User: The target is a VapC family toxin of a type II toxin-antitoxin system from Actinomycetes: MEIGKLCGHDIVLDTNVLSHAENSTFEHHDSAKCILEWMRGSSTLWVVDNTGKSKPDPKTSLLFAEYRATLQPMGAPLQLFTMCLLTGRVVFAERPNQANRSRIRKLIPRNNKDQAVLGAALDAEDQVLVSNDLDDFSPNVRDTIRKVLGVNVVHTQECSTE
The starting design is this 73-residue minibinder: SKLSKEEREELKEKIRILGEQVKSGEKLLKELREILESNDNPTEEQEEAFEEFEEGLKASKKELKALRKEYMQ

Backbone model:
């Protein structure tokens, strides 16, 4: 699956993809790093969630907050994200309506960040989430998400950047 | 020294990686500052992200200095 054809307009990147990309001890480091390098060379918009607060605040996005809490401050992923943010390549997705929030909670019942990440992908134009989390986003859950919401949740090993 | 051979090699690699990160971070800071200064209407998120990047770079430089001191013991 060629990532550039799957998400030519925008993409949501789960934190674990970025963590894997910056740490060679992870099994999926190479495939995650390929996604990060693809982001560097593309014009694809980087979508994160928005909690709907009117005040500009780093805390309005749970995904952005998790990036800051988890990633190395001077690691390549946060350097790229910061550049994208300052150059207008980062989009804060609209919060899903009540019906879709209810559907998301049924699919991902216990993790508010993963609910927010899925909601961001639902609002994105291409509706693609890249995540290596197989606990909350198990293969069966990914299939149900695609059928119910139209969101493609893909693992970095399923992606090609050629 | 206090460190085993393996511990010294691990520390040396950590220093190398963090050193490269600090060097690239310093180059990026200059570019980010120019971008922010040229923006007539930056968002609060953009301003805070720049400030957090500055603070992260400062913290990384401090960590790098501490690691180099440990290696030289």
């Amino acid at each position: 699956m060629e990532i550039g054809k799957l998400c030519g307009h925008d993409i949501v990147l789960d934190t674990n993809v970025l963590s894997h990309a910056e740490n060679s001890t992870f099994e999926h480091h190479d495939s995650a790093k390929c996604i990060l390098e693809w982001m560097r060379g593309s014009s694809t918009l980087w979508v994160v969630d928005n909690t709907g607060k009117s005040k500009p605040d780093p805390k309005t996005s749970l995904l952005f907050a998790e990036y800051r809490a988890t990633l190395q401050p001077m690691g390549a992923p946060l350097q790229l994200f910061t550049m994208c943010l300052l150059t207008g390549r980062v989009v804060f997705a609209e919060r899903p309506n009540q019906a879709n929030r209810s559907r998301i909670r049924k699919l991902i019942p216990r993790n508010n960040k993963d609910q927010a990440v899925l909601g961001a992908a639902l609002d994105a134009e291409d509706q693609v989430l890249v995540s290596n989390d197989l606990d909350d986003f198990s293969p069966n859950v990914r299939d149900t998400i695609r059928k119910v919401l139209g969101v493609n949740v893909v693992h970095t090993q399923e992606c090609s950047t050629e | 020294s206090k460190l085993s051979k393996e511990e010294r090699e691990e520390l040396k690699e950590k220093i190398r990686i963090l050193g490269e990160q600090v060097k690239s971070g310093e180059k990026l800071l200059k570019e980010l500052r120019e971008i922010l200064e040229s923006n007539d209407n930056p968002t609060e998120e953009q301003e805070e992200a720049f400030e957090e990047f500055e603070e992260g770079l400062k913290a990384s430089k401090k960590e790098l200095k501490a690691l180099r001191k440990e290696y030289m013991q």
How does it sit?

Reply: Two binder helices meet the target. From helix 1, Q21 and S24 hydrogen-bond to target Q72 and Q79, while L28, E31, L32 and I35 line the target helix bearing Q79, M83 and L86. From helix 2, Q46 and F50 meet target L86, and F53 and L57 meet the target's M74 loop. All structures and binding effects here are computed estimates, untested by experiment.

User: Binder I35, in helix 1, rests on target M83. What does I35M do?

Reply: It is expected to reduce affinity sharply. Methionine keeps M83 and reaches target T87, so the contacts don't explain the drop. Isoleucine's stiffer, branched shape may fit better.

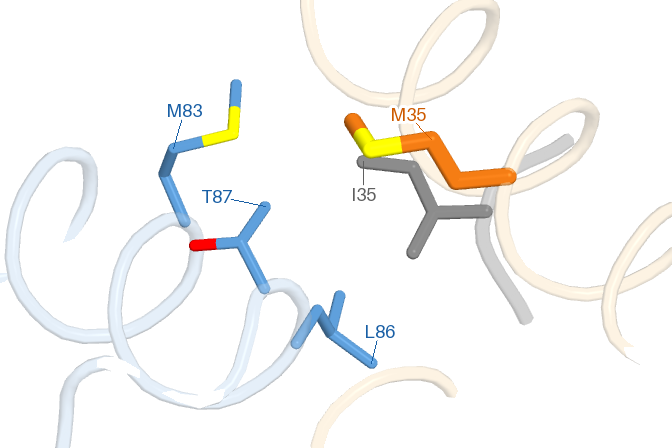
I35M beside target M83, L86 and T87, with the old side chain gray, the new one orange and target residues blue. Each close-up shows one of several predicted models, with close polar atoms joined by dashes; some don't hold up in repeat predictions, and the text doesn't count them.

User: And F53Y? That helix 2 ring lies against target M74, Q79 and T82.

Reply: The mutant is predicted to bind far more weakly, despite keeping those contacts and adding a hydrogen bond to Q79. Burying a hydroxyl may cost more than the bond repays.

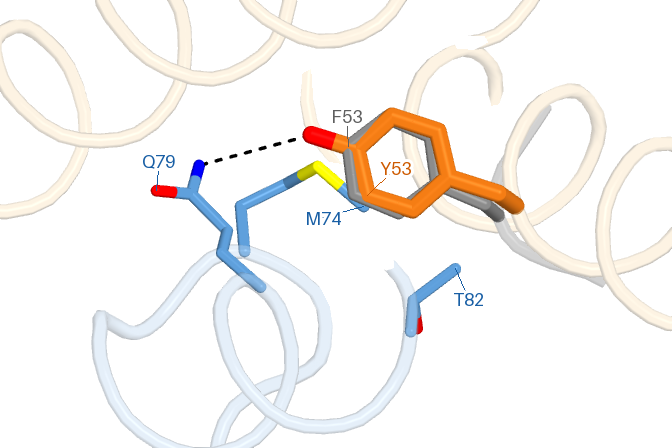
F53Y with target M74, Q79 and T82.

User: L32, in helix 1, touches target M83 and L86. What about L32F?

Reply: The predicted effect is negative. The ring keeps both and adds target T82, but may crowd a space that leucine already fills.

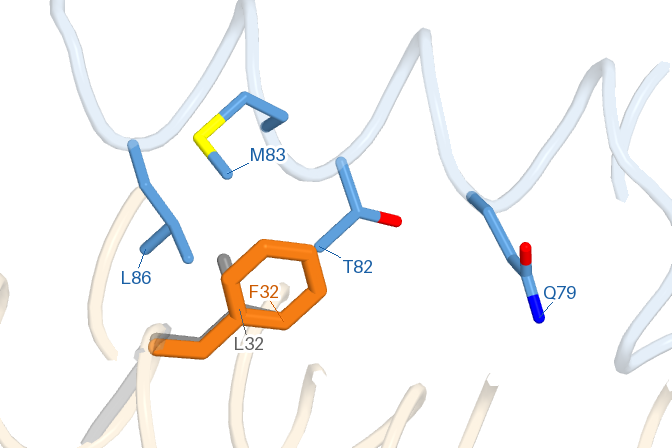
L32F among target Q79, T82, M83 and L86.

User: Suppose helix 2 takes E48G and F50V together. E48 grazes target P58, and F50 sits on target L86.

Reply: Predicted binding is essentially unchanged. G48 has no lasting contact, and V50 still meets L86. The ring seems dispensable, though the edits could offset each other.

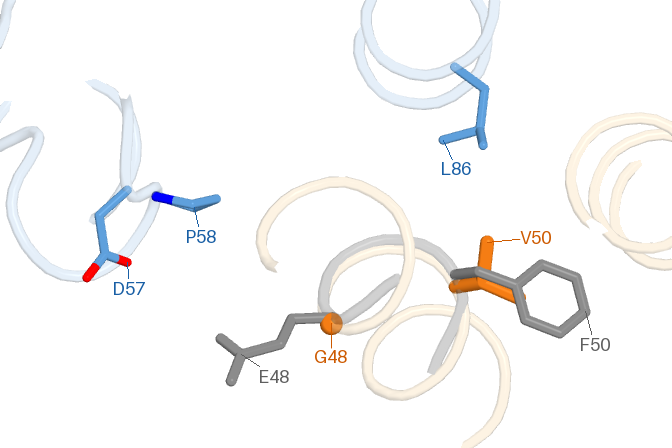
F50V and E48G near target D57, P58 and L86.

User: Binder E31 and I35 both lean on target M83. How does E31M with I35F fare?

Reply: It ranks much lower, and the model finds no reliable placement for the binder. Extra bulk around M83 is a possible cause, but neither edit can be singled out.

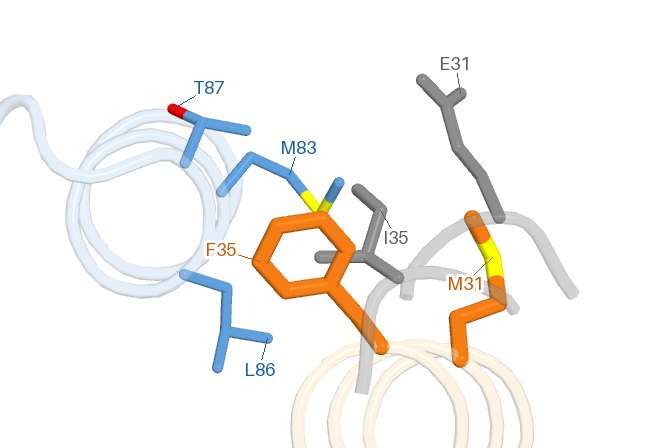
I35F and E31M with target M83, L86 and T87.

User: What about G25I with Q46F? G25 brushes target M74 and Q79, while Q46 hydrogen-bonds to the backbone of target L85 and touches L86.

Reply: The pair is predicted to weaken binding greatly, leaving the docking uncertain. Phenylalanine cannot make that hydrogen bond, and isoleucine may not fit where glycine sits. Either could be responsible.

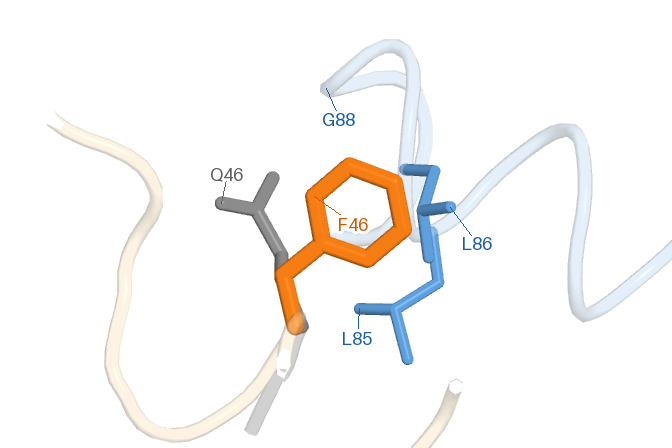
Q46F near target L85, L86 and G88, with the mutant overlaid on the earlier design's pose.

User: And E31N combined with L32F, where the original residues share target M83 and L32 also meets L86?

Reply: The predicted effect is strongly negative. F32 again touches target T82, M83 and L86, while N31 loses steady contact. Since L32F alone costs less, shortening E31 probably adds to the damage.

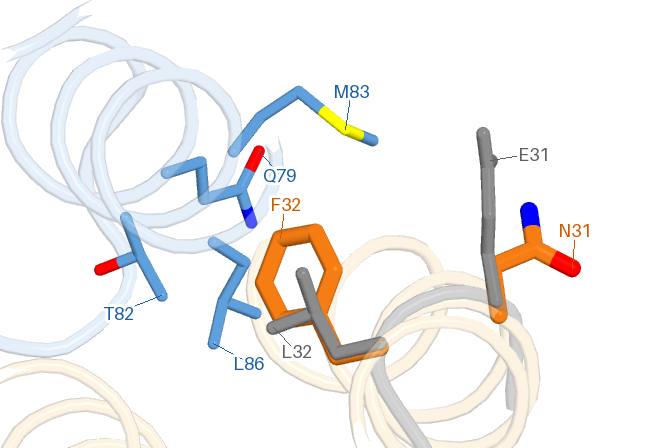
L32F and E31N beside target Q79, T82, M83 and L86.

User: L57, in helix 2, contacts target M74. What happens with L57M?

Reply: A large loss of affinity is expected. Methionine still touches M74, so the contacts offer no clear reason.

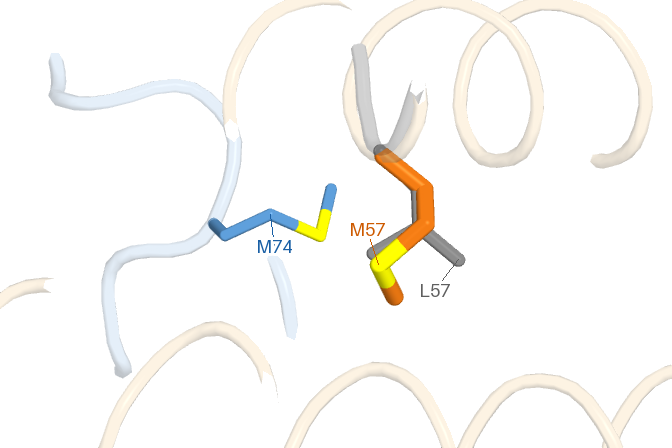
L57M next to target M74.

User: Take S24D with E44N. S24 hydrogen-bonds to target Q79, and E44 has no stable target contact.

Reply: This mutant is predicted to bind much more weakly, with no dependable pose. Aspartate brings charge and cannot donate a hydrogen bond as serine can, which makes it the likelier cause, though E44N is not excluded.

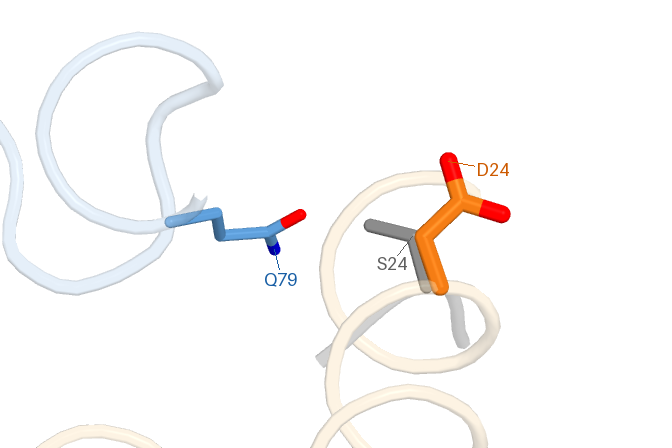
S24D beside target Q79.

User: Binder G56, in helix 2, only skims target P73 and M74. What does G56N do?

Reply: It is expected to enhance affinity, and this mutant becomes the current lead. Asparagine settles against P73, although binder F53 loses contact with target Q79. A side chain here probably covers loop surface that glycine leaves open, and may steady the helix.

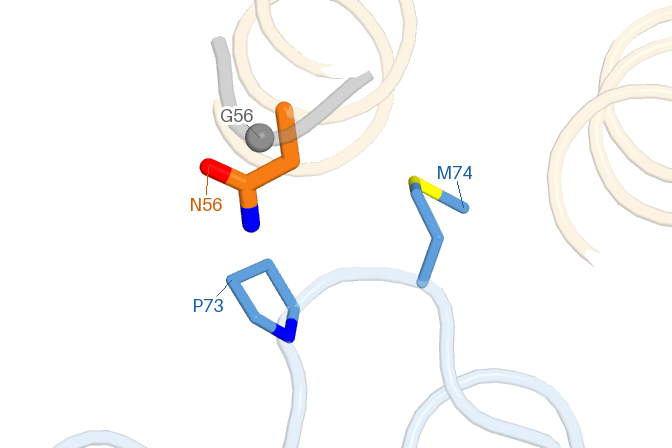
G56N with target P73 and M74.

User: On that lead, what about E31V, at the glutamate beside target M83?

Reply: It ranks far below the current lead, and the binder's placement becomes uncertain. Valine is short and less favorable in helices, so lost reach or a less stable helix may be involved.

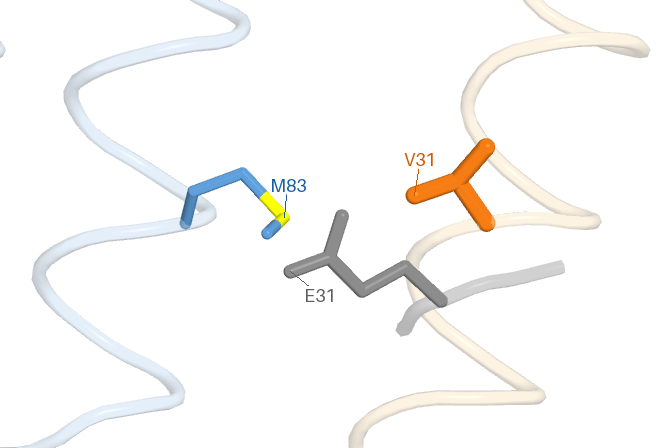
E31V near target M83.

User: S60, in helix 2, makes only glancing contact with target M74. And S60T?

Reply: It is predicted to weaken binding substantially. Threonine presses on M74, while binder Q21 loses a contact with target G75. The added methyl may nudge the binder off this loop.

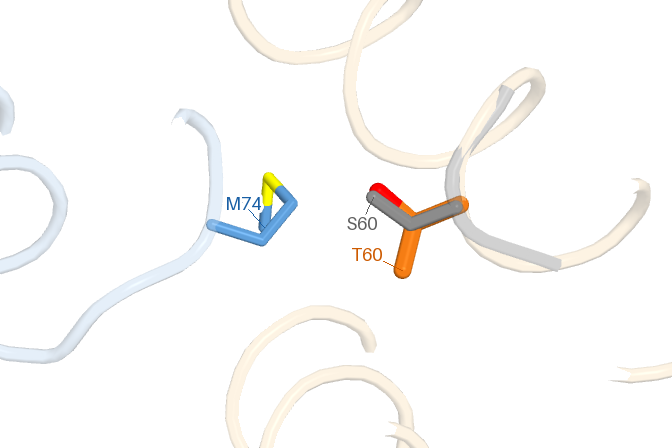
S60T against target M74.

User: How about L28V with N56Y? L28 lies on target Q79 and M83, and N56 on target P73.

Reply: Together they are expected to reduce affinity greatly. V28 hardly reaches its partners, while Y56 keeps P73. Binder L32 gains target T82, and F53 regains Q79. Lost packing at 28 is a plausible cause, but tyrosine may contribute.

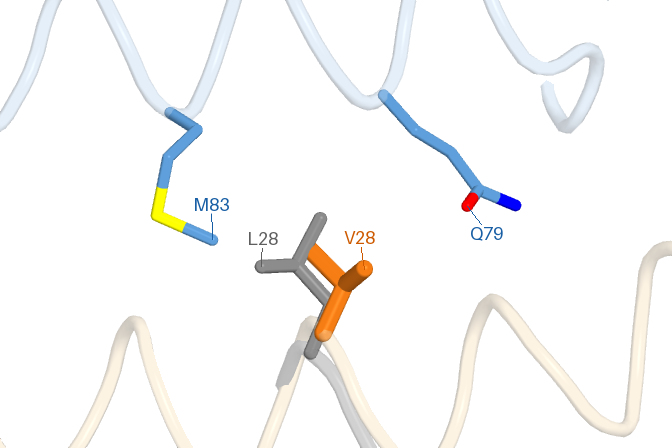
L28V with target Q79 and M83.

User: What does L57V do to the leucine resting on target M74?

Reply: The mutant is predicted to bind more weakly. Valine keeps M74 and F53 regains target Q79, but binder Q21, E31 and I35 lose target G75, M83 and L86, respectively. That suggests a shift across the interface.

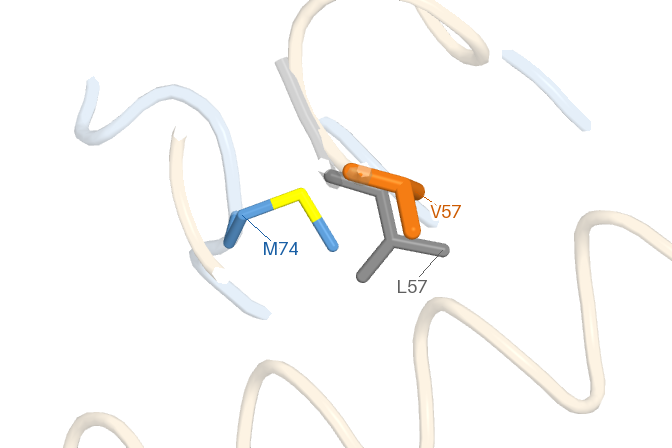
L57V beside target M74.

User: And F50W, at the ring on target L86?

Reply: The predicted effect is negative and large. Tryptophan holds L86, but binder E31 loses target M83 and I35 loses L86. The larger ring may push helix 1 away.

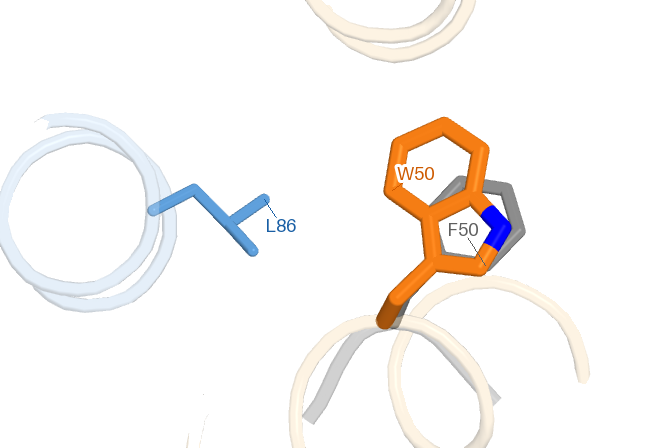
F50W against target L86.

User: Consider I17T with E45L. I17, in helix 1, grazes target Q72, and E45, in helix 2, now touches target P58.

Reply: The pair is predicted to strengthen binding, so both edits join G56N in the current lead. T17 makes no lasting contact, L45 packs against target P58, L85 and F92, and F53 regains Q79. Leucine probably suits this nonpolar patch better than a charged glutamate, though neither edit is assessed alone.

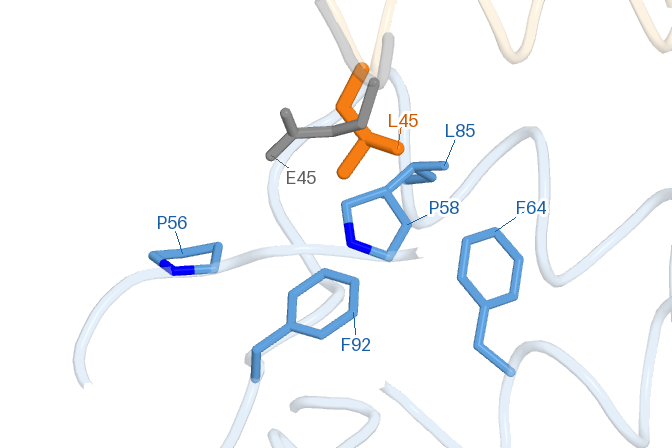
E45L among target P56, P58, F64, L85 and F92.

User: Binder Q21 hydrogen-bonds to target Q72, touches M74 and G75, and has a backbone hydrogen bond to Q79. What about Q21K?

Reply: It ranks lower than the current lead. Lysine retains only M74. Glutamine's amide can both donate and accept hydrogen bonds, which likely suits this loop better.

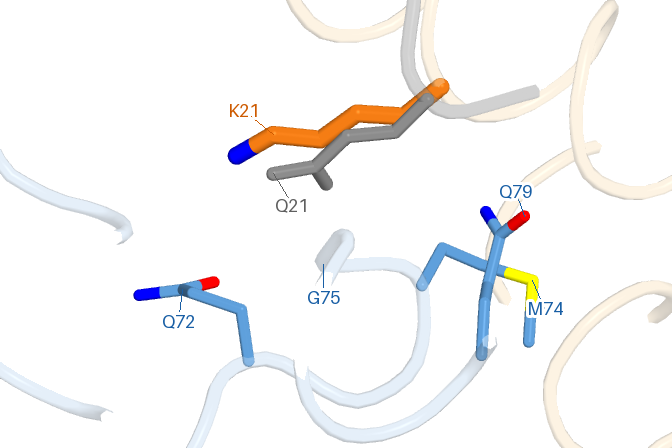
Q21K with target Q72, M74, G75 and Q79.

User: What happens with L45I, where leucine meets target P58, L85 and F92?

Reply: Little change in affinity is expected, and the lead keeps leucine. Isoleucine holds P58 and L85 but misses F92, suggesting that the F92 contact is optional.

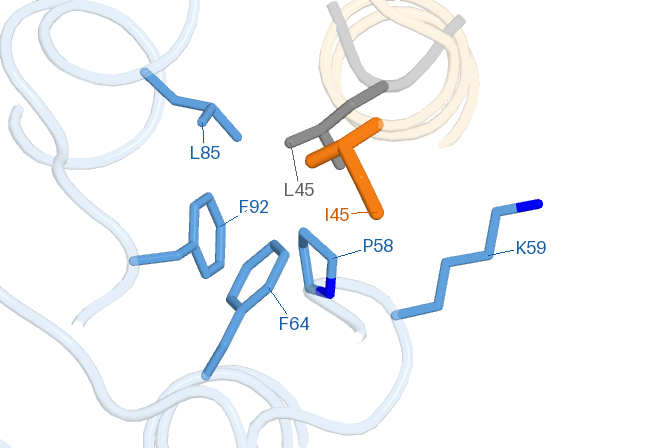
L45I near target P58, K59, F64, L85 and F92.

User: And L57Y, again at the leucine on target M74?

Reply: The predicted effect is neutral, so leucine stays. Tyrosine also packs on M74. Since methionine and valine fare worse in earlier leads, neither size nor hydrophobicity alone explains this position.

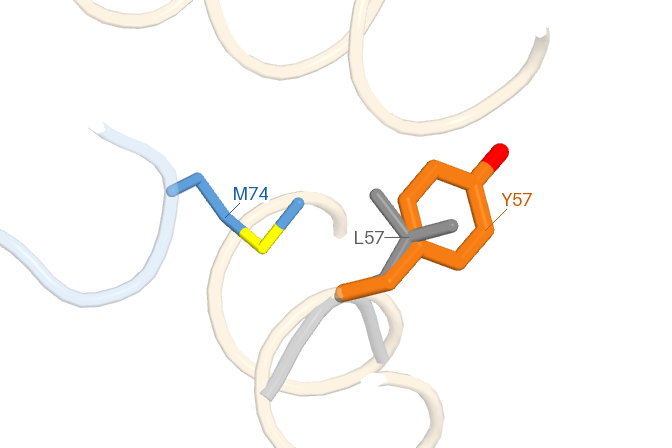
L57Y next to target M74.

User: Which design comes out best overall?

Reply: The one carrying I17T, E45L and G56N: SKLSKEEREELKEKIRTLGEQVKSGEKLLKELREILESNDNPTELQEEAFEEFEENLKASKKELKALRKEYMQ
It is predicted to bind far more tightly than the start, with a confidently modeled interface. That includes a salt bridge from binder E52 to target R68, while E31 is no longer among the main contacts.

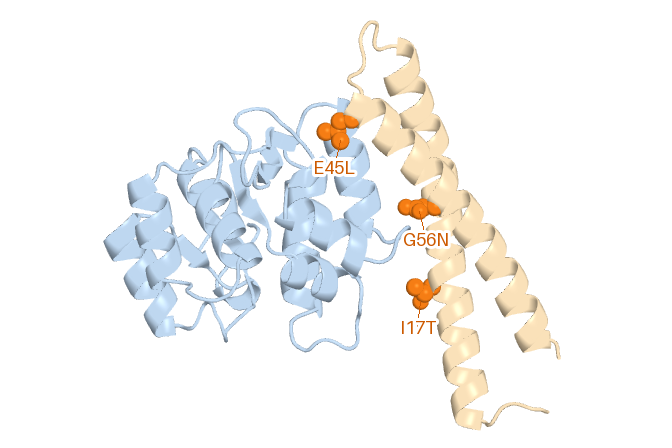
The final complex, with the target pale blue, the binder pale orange and side chains that differ from the start as orange spheres.

User: So what does this target want from a binder?

Reply: The predictions favor closely fitted nonpolar side chains along the target's Q79 to T87 stretch: binder L28, L32 and I35, with F53 spanning target M74, Q79 and T82. Position 50 takes phenylalanine, or apparently valine, against target L86. They also favor leucine or isoleucine at 45 on target P58 and L85, asparagine over glycine at 56 on target P73, and leucine or tyrosine at 57 on target M74.

Neutral polar residues supply the modeled hydrogen bonds: binder Q21 to target Q72, S24 to Q79, and Q46 to the backbone of L85 and L86. The evidence for keeping S24, Q46 and L28 comes only from paired edits.

The predictions disfavor larger rings at 32 and 50, tyrosine at 53, methionine at 35 or 57, valine at 31 or 57, threonine at 60 and lysine at 21. Several of those add a contact and still rank lower, so fit appears to matter more than simply touching more of the target.